The site on this archaeal protein, which contains a bacterial pleckstrin homology domain, posed a problem of mixed chemistry. Lysines, arginines and a few aspartates lay among leucines and tyrosines, so an antibody Fv had to cover greasy surface while accommodating the charges beside it. All structures and changes in binding described here were computed, and none was measured.

Target sequence: MDMGFFSKNDIRMEEDAFIFKSKYFSYEIPYTDIKDVKLRDDIDLGRMITGTSGALSHYGNFKNDDYGSYDVIFHVTAKLLIVLEFGEEKHVVFNMGNVESTKDFYKKLKGKARLL

Starting Fv: VH: EVQLQESGPSLVKPSQTLSLTCSVTGDSITIDHVSWIRKFPGNKLEYMGYINRGGTTNYHPSLKSRISITRDTSKNQYYLQLNSVTTEDTATYYCASDFREVWGAGTTVTVSS VL: DIVLTQSPATLSVTPGDSVSLSCRASQSVIFDVHWYQQKSHESPRLLIKYSDTLLSGIPSRFSGSGSGTDFTLSINSVETEDFGMYFCQQAKSNPVTFGGGTKLEIK

Folding the sequences together gives this model.
């Protein structure tokens, strides 16, 4: 049984879906539901609604002017971020802990979603 | 392997609607992300917009008021409609899929009275 | 809109020369730059994705580099089939935009 509330953050690509989970949210997003995947090199995270903010990471539910309410897994050690839009104007923002792994994940995700 | 081919009129009068079809043929055809790009006289390329696998469209802001990209998945066809054309819409029009790795041959449209 | 400025506009070379084509963005596109070749009467052909990733089937004499705002397409020892137009394109921000192109022509 998934005890998500005690699980570590989980960002990965399965055969048919993108997995994006934390203590505060759980997404299984079919690649066909992904509307856009873009890069940023900074972000104003805005107000934390529910989540954890530490010296090394921020994750949970946030609200800002760019995306409204959105979900985050952000490692402060990487200055590269992926923004994924899906469903009806929903956004998630994340990185993979360093620039190179974030870059590689972005390229693979774009391929899986067959986007620009 | 799939192929894309644009079809439609080669001459359109100003103020009319330009309508083009992108037909997909080949083996193992799937619903794909399809883009429309045009090349103006003088070799300038413009990305016009796309329709993704889920049916969501995105358009260049300068065209948003007069462009429509649609599809018929049962026919493996994608459509471009551009309303109220002017001579500045004279271009070669391309459809492209698979990260723009697969392009149609292009169709030249002249807008002239 | 992000403006991509390609230089030079025309590059006249002899087969065997090595060349570099510049693409500069009006603001950072990180690494989300792609390069196309278009020969006369042909459709554009994608050569390089994400600044430096050469597509399968493209000759190894082609390479790309750069990040941020400054990107380069290099051709080591130009061959006669390489003459034509070269375009860069960014996909970091909507709308997707292309550079104005560089014409590579025989001297």
């Amino acid at each position: 049984m998934d005890m998500g509330f005690f699980s570590k953050n989980d960002i990965r690509m399965e055969e048919d879906a993108f997995i994006f989970k934390s203590k505060y949210f759980s997404y299984e997003i079919p690649y066909t539901d992904i509307k856009d995947v873009k890069l940023r090199d900074d972000i104003d995270l805005g107000r934390m609604i529910t989540g954890t903010s530490g010296a090394l990471s921020h994750y949970g539910n946030f609200k800002n002017d760019d995306y409204g309410s959105y979900d985050v897994i952000f490692h402060v050690t990487a200055k590269l971020l992926i923004v994924l839009e899906f469903g009806e104007e929903k956004h998630v923002v994340f990185n993979m802990g360093n620039v190179e792994s974030t870059k590689d994940f972005y390229k693979k995700l774009k391929g899986k979603a067959r986007l620009l | 392997e799939v192929q894309l081919q644009e079809s439609g009129p080669s001459l359109v009068k100003p103020s009319q609607t330009l309508s083009l079809t992108c037909s997909v043929t080949g083996d193992s055809i799937t619903i794909d992300h399809v883009s429309w790009i045009r090349k103006f006289p003088g070799n300038k390329l413009e990305y016009m917009g796309y329709i993704n696998r889920g049916g969501t469209t995105n358009y260049h802001p300068s065209l948003k008021s007069r462009i429509s990209i649609t599809r018929d998945t049962s026919k493996n066809q994608y459509y471009l409609q551009l309303n109220s054309v002017t001579t500045e819409d004279t271009a070669t029009y391309y459809c492209a899929s698979d990260f723009r790795e697969v392009w149609g041959a292009g169709t030249t449209v002249t807008v002239s009275s | 809109d992000i403006v991509l400025t390609q230089s030079p506009a025309t590059l006249s070379v002899t087969p065997g020369d090595s060349v570099s084509l510049s693409c500069r963005a009006s603001q950072s596109v990180i690494f989300d730059v792609h390069w196309y070749q278009q020969k006369s009467h042909e459709s554009p052909r994608l050569l390089i994705k994400y600044s430096d990733t050469l597509l399968s089937g493209i000759p190894s004499r082609f390479s790309g580099s750069g990040s941020g705002t400054d990107f380069t397409l290099s051709i080591n020892s130009v061959e006669t089939e390489d003459f034509g137009m070269y375009f860069c394109q960014q996909a970091k921000s909507n709308p997707v935009t292309f550079g104005g192109g560089t014409k590579l022509e025989i001297k």

Numbering is sequential along each chain. Binder residues are marked VH or VL, and unmarked residues belong to the target.

## Step 1: VH N52D and VL D32S

These swaps gave a predicted loss against the starting design, the first parent sequence. The Fv adopted a different pose, with VH D52 near the like charges of D65 and D66. In CDR-L1, VL D32 had packed against and hydrogen-bonded to Y106, whereas the serine bonded to D41. Either change could have been responsible.

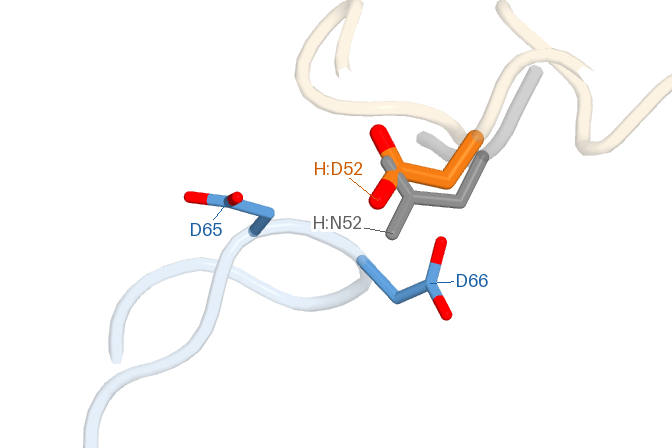
VH N52D near D65 and D66, with the old binder laid onto the new pose (old side chain gray, new orange, target residues blue). Only one of the repeated predictions is pictured each time, with dashes for its possible hydrogen bonds; some don't hold up in repeat predictions, and the text doesn't count them.

## Step 2: VL F31Y and VL K92R

Computed binding was essentially unchanged, and the parent sequence stayed. The CDR-L1 ring kept L39 and K103 but exchanged Y106 and K107 for L80. VL R92 in CDR-L3 gained hydrogen bonds with K38 and the L39 backbone, while VL A91 lost its bond to K38. Gains and losses may have cancelled.

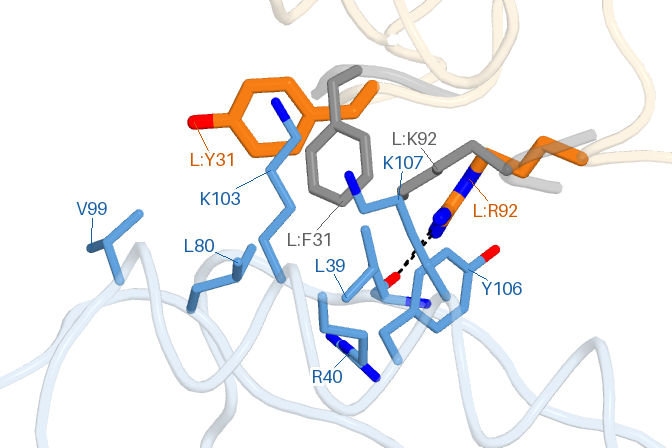
VL F31Y and VL K92R among L39, R40, L80, K103, Y106 and K107.

## Step 3: VH R100L and VL F31Y

Predicted affinity fell sharply, and the pair was dropped. VH R100 in CDR-H3 had only grazed L116, while VL F31 had rested on L39, K103, Y106 and K107. The variant could not be placed reliably on the target, so no new contacts could explain the loss.

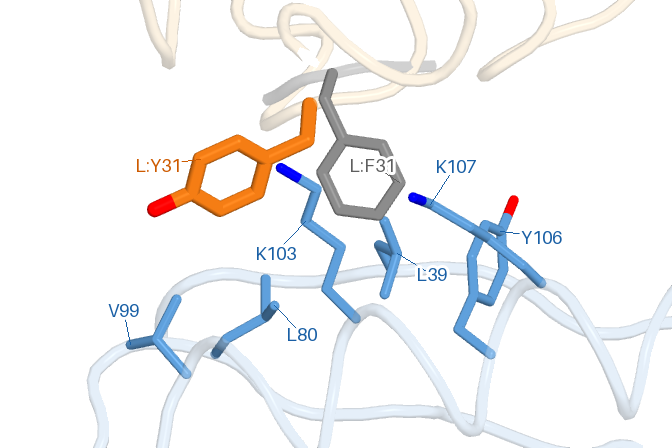
VL F31Y with L39, L80, V99, K103, Y106 and K107.

## Step 4: VH D32M

The modelled interface improved, and this swap entered the parent sequence. Yet the CDR-H1 aspartate had formed a salt bridge with R114, and methionine made no lasting contact. The benefit was perhaps indirect: VH H33 moved from L115 onto R114, and VH T56 and VH N58 gained hydrogen bonds to the backbone of T32 and K35, respectively.

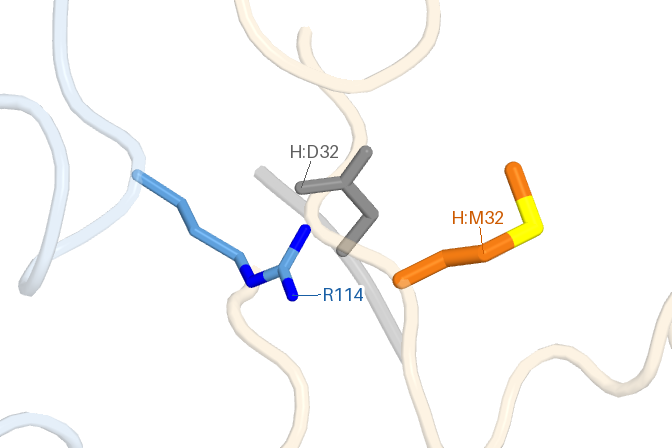
VH D32M beside R114.

## Step 5: VH R100K and VL S28G

Computed binding went down, so neither swap was kept. VH R100 had by now been hydrogen-bonding to the L116 backbone, which the shorter lysine hardly reached. VL S28 in CDR-L1 had only brushed D41, but the variant also lost the salt bridge from VL D32 to K110, suggesting that the loop had shifted.

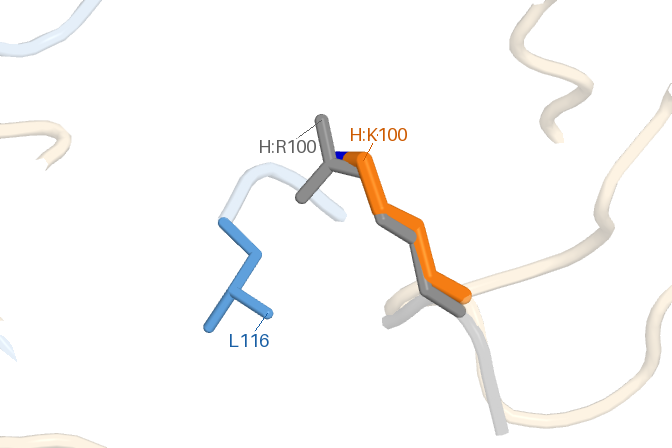
VH R100K beside L116.

## Step 6: VH H33L and VH F99Q

This pair brought a predicted gain and was carried forward. In CDR-H1, histidine had engaged R114, whereas leucine packed against L115 and L116, a natural hydrophobic match. In CDR-H3, phenylalanine had covered G111, R114 and L115, whereas glutamine lay against K110. The pose shifted, bringing VH Y47 and VH Y50 onto L116 and letting VH T30 hydrogen-bond to R114. Better burial of the terminal leucines was a plausible cause.

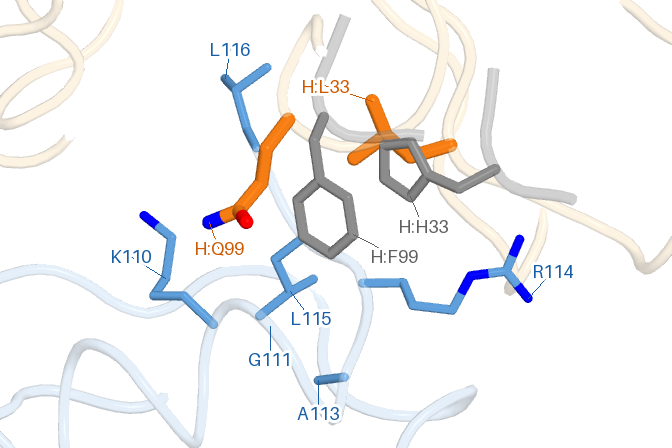
VH H33L and VH F99Q with K110, G111, R114, L115 and L116.

## Step 7: VH L33M and VH Q99I

The modelled interface deteriorated, and the parent sequence stood. Methionine reached the same L115 and L116 as leucine, but isoleucine gave up K110 and scarcely met R114. That pointed toward VH position 99, although methionine's greater flexibility could also have cost something.

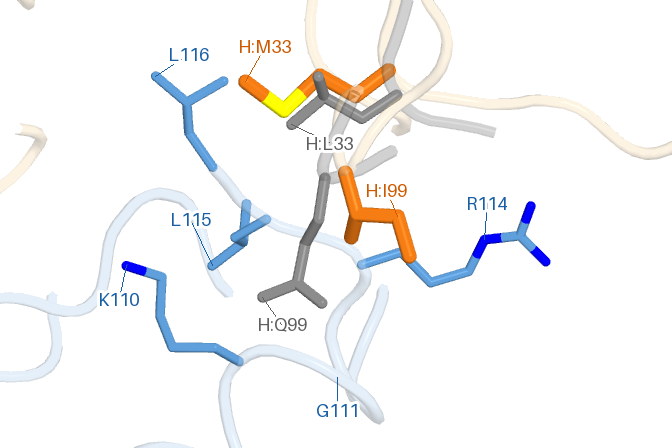
VH L33M and VH Q99I with K110, R114, L115 and L116.

## Step 8: VH G54R

Predicted affinity was lower, and the swap was discarded. The CDR-H2 glycine had been just within reach of T32, while arginine lay against K35, another positive side chain. VH D27 gained a salt bridge to R114, but VH T30 lost that residue and VH Y47 left L116. The added bulk may have unsettled the fit.

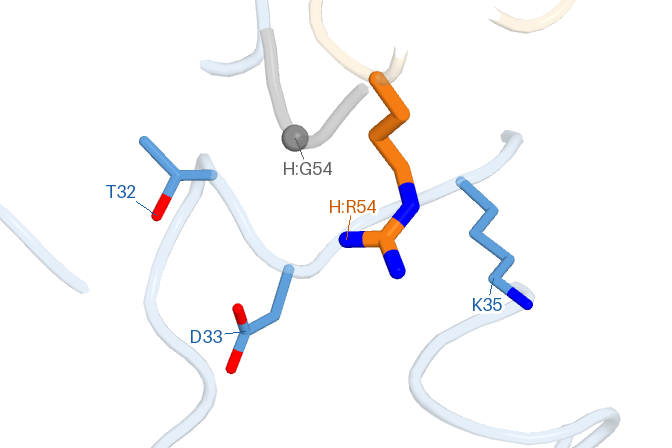
VH G54R near T32, D33 and K35.

## Step 9: VL F31Y

On its own, this swap produced a predicted loss and was not retained. Phenylalanine had packed against L39, K103 and Y106, whereas tyrosine kept K103 and moved toward L80 and V99. The hydroxyl, which is costly to bury without a partner, probably displaced the ring.

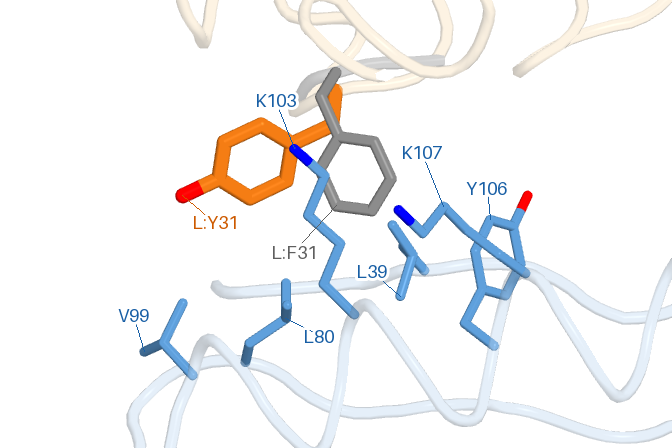
VL F31Y amid L39, L80, V99, K103 and Y106.

## Step 10: VH R100L and VL T53D

Computed binding went up, and both swaps joined the parent sequence. Leucine kept arginine's packing against L116 without bringing a charge to it. In CDR-L2, aspartate turned a glancing contact with K107 into a salt bridge, and VH Q99 gained a hydrogen bond to the L115 backbone. Credit could not be divided, but VH R100L was evidently tolerated in a setting different from step 3.

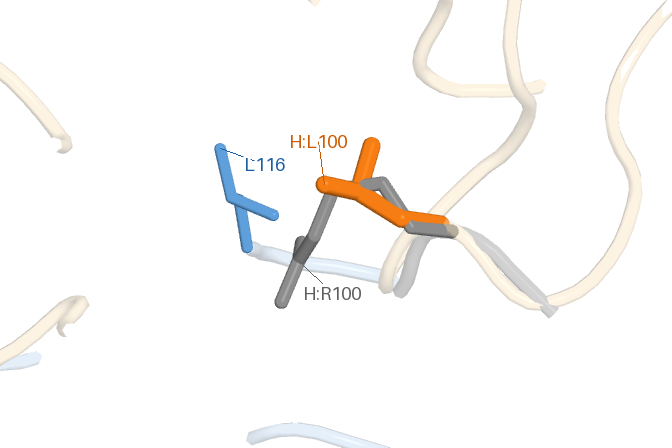
VH R100L beside L116.

## Step 11: VL F31Y and VL N94L

The result was a predicted loss, leaving the parent sequence in place. Tyrosine held only K103, giving up L39, Y106 and K107. In CDR-L3, leucine could not replace the asparagine's hydrogen bond to K38. A new salt bridge from VL D52 to K103 apparently did not compensate.

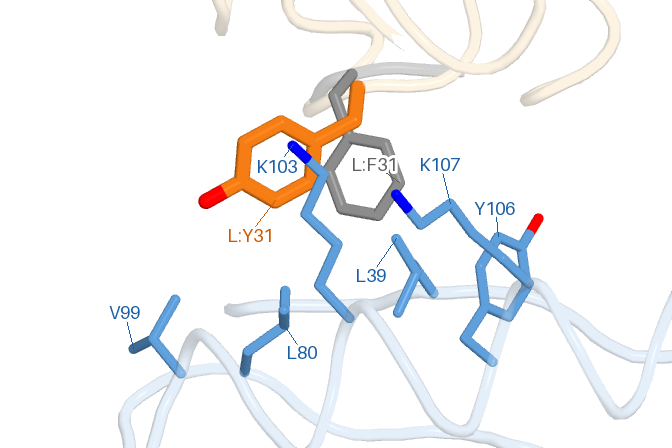
VL F31Y alongside L39, K103, Y106 and K107.

## Step 12: VL Y50W

Predicted affinity held about level, and the swap was not adopted. The CDR-L2 tyrosine had spanned Y106 and K107. Tryptophan lay on K107 alone, and VL D32 also lost its packing against Y106, so the larger ring offered no evident advantage.

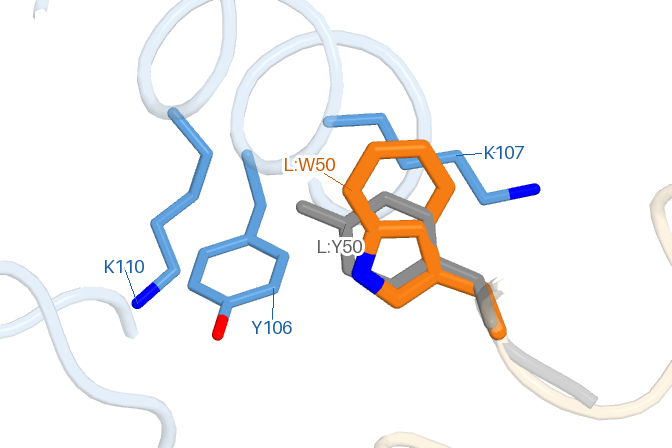
VL Y50W with Y106, K107 and K110.

## Step 13: VH L33R and VH D98E

The modelled interface deteriorated, and both swaps were set aside. Glutamate preserved the CDR-H3 salt bridge to R114, and arginine reached L116 as well as L115. The contacts did not explain the loss, though burying a charge against leucines may have been costly.

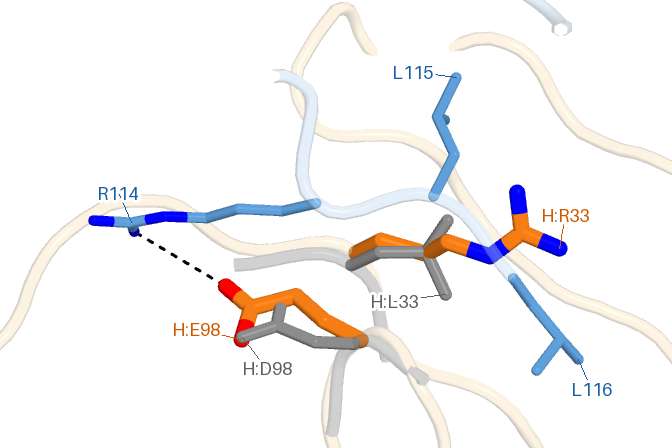
VH L33R and VH D98E with R114, L115 and L116.

## Step 14: VH T30W and VH M32W

Computed binding hardly moved, so the parent sequence was kept. In CDR-H1, VH W32 packed against T32 and R114, where methionine had made little contact. However, VH W30 found no stable partner, and the hydrogen bonds from VH T30 and the VH I31 backbone to R114 disappeared. New packing seemed to offset lost polar contacts.

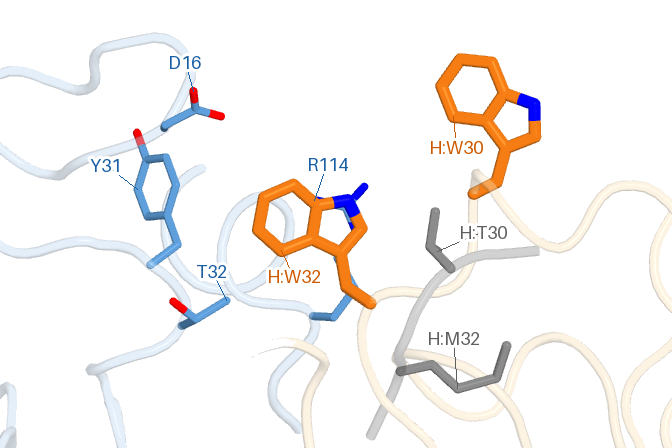
VH T30W and VH M32W with D16, Y31, T32 and R114.

## Step 15: VL F31Y and VL K92Q

Predicted affinity was lower, and the pair went no further. Tyrosine again retained only K103. Glutamine kept the lysine's hydrogen bond to the L39 backbone but not its packing, and VL N94 lost K38. Both swapped positions had thus withdrawn hydrophobic cover from L39.

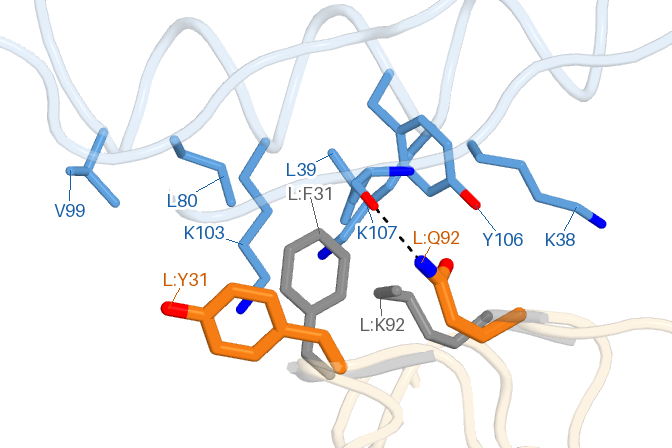
VL F31Y and VL K92Q with K38, L39, K103, Y106 and K107.

## Step 16: VH D98G and VL S28R

Computed binding went down, and the parent sequence remained. Glycine removed both the packing and the salt bridge at R114, and VH I31 lost its backbone bond there too. VL R28 formed a salt bridge with D41, which serine had only skimmed, but this was apparently a poor exchange.

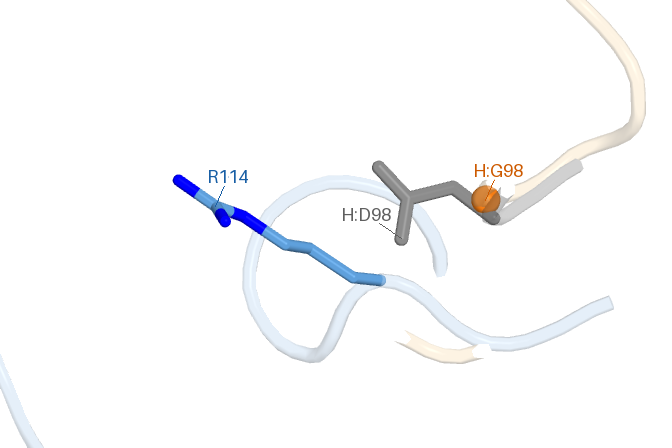
VH D98G beside R114.

## Step 17: VH R53K

This conservative swap gave a predicted loss and was rejected. The CDR-H2 arginine had packed against T32 and R114 despite the like charge, whereas lysine kept only T32. Flat guanidinium groups can stack on each other, which may explain why arginine suited this spot.

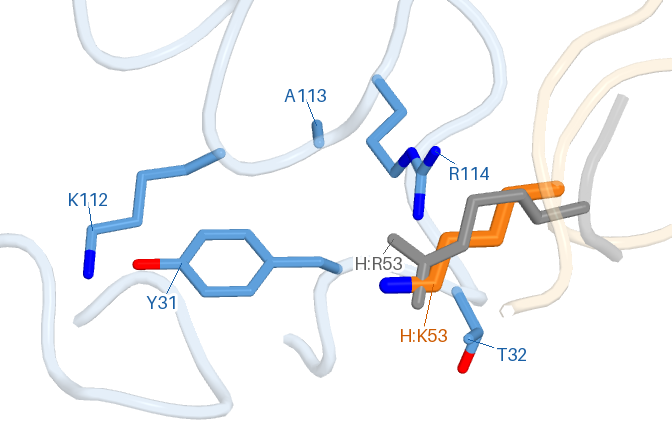
VH R53K near Y31, T32, K112, A113 and R114.

## Step 18: VH D98S and VL S28Y

The modelled interface deteriorated, and neither swap was taken up. Serine still touched R114 but could not form a salt bridge, and the VH I31 backbone bond again vanished. Tyrosine's new packing against D41 did not appear to make up the difference.

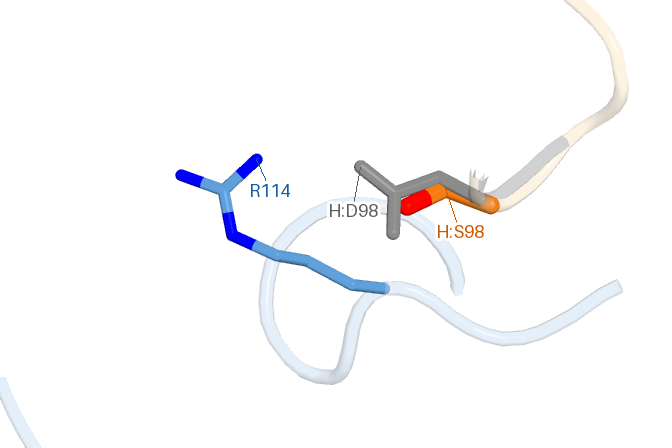
VH D98S beside R114.

## What the target wants

The best design came from step 10 and carried VH D32M, H33L, F99Q and R100L with VL T53D. Its interface was modelled with confidence, and its predicted binding was far better than at the start.

Final Fv: VH: EVQLQESGPSLVKPSQTLSLTCSVTGDSITIMLVSWIRKFPGNKLEYMGYINRGGTTNYHPSLKSRISITRDTSKNQYYLQLNSVTTEDTATYYCASDQLEVWGAGTTVTVSS VL: DIVLTQSPATLSVTPGDSVSLSCRASQSVIFDVHWYQQKSHESPRLLIKYSDDLLSGIPSRFSGSGSGTDFTLSINSVETEDFGMYFCQQAKSNPVTFGGGTKLEIK

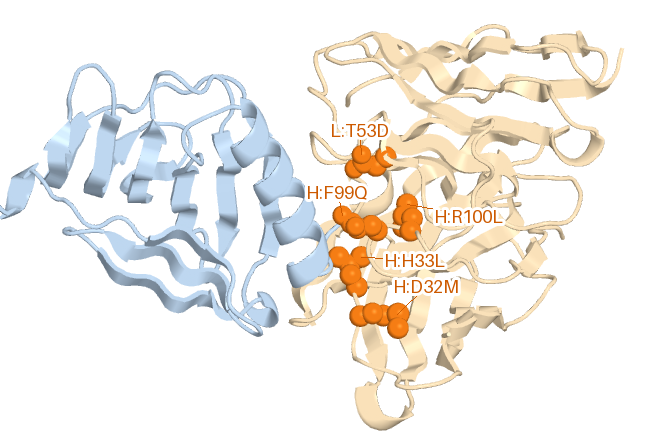
The final complex, with the target pale blue, the binder pale orange and side chains differing from the start as orange spheres.

The predictions favored hydrophobic cover for L115 and L116, supplied by VH L33, VH L100, VH Y47 and VL V96, with polar VH Q99 bonding to the backbone. Around R114 they favored aspartate at VH 98, arginine at VH 53 and hydrogen bonds from VH 30 and 31, but methionine over aspartate at VH 32.

On the VL side, they favored phenylalanine at 31 against L39, K103, Y106 and K107, an aromatic ring at 50 and aspartate at 53 facing K107. VL I30 and VL K92 added cover for L39, and VL N94 supplied a polar partner for K38. Several of these preferences rested on paired swaps or on contacts alone.

The clearest things to avoid were tyrosine at VL 31, lysine at VH 53 and arginine at VH 54, each of which lowered predicted affinity by itself. More tentatively, the predictions argued against a charge at VH 33, an acid at VH 52 and giving up the VH D98 salt bridge.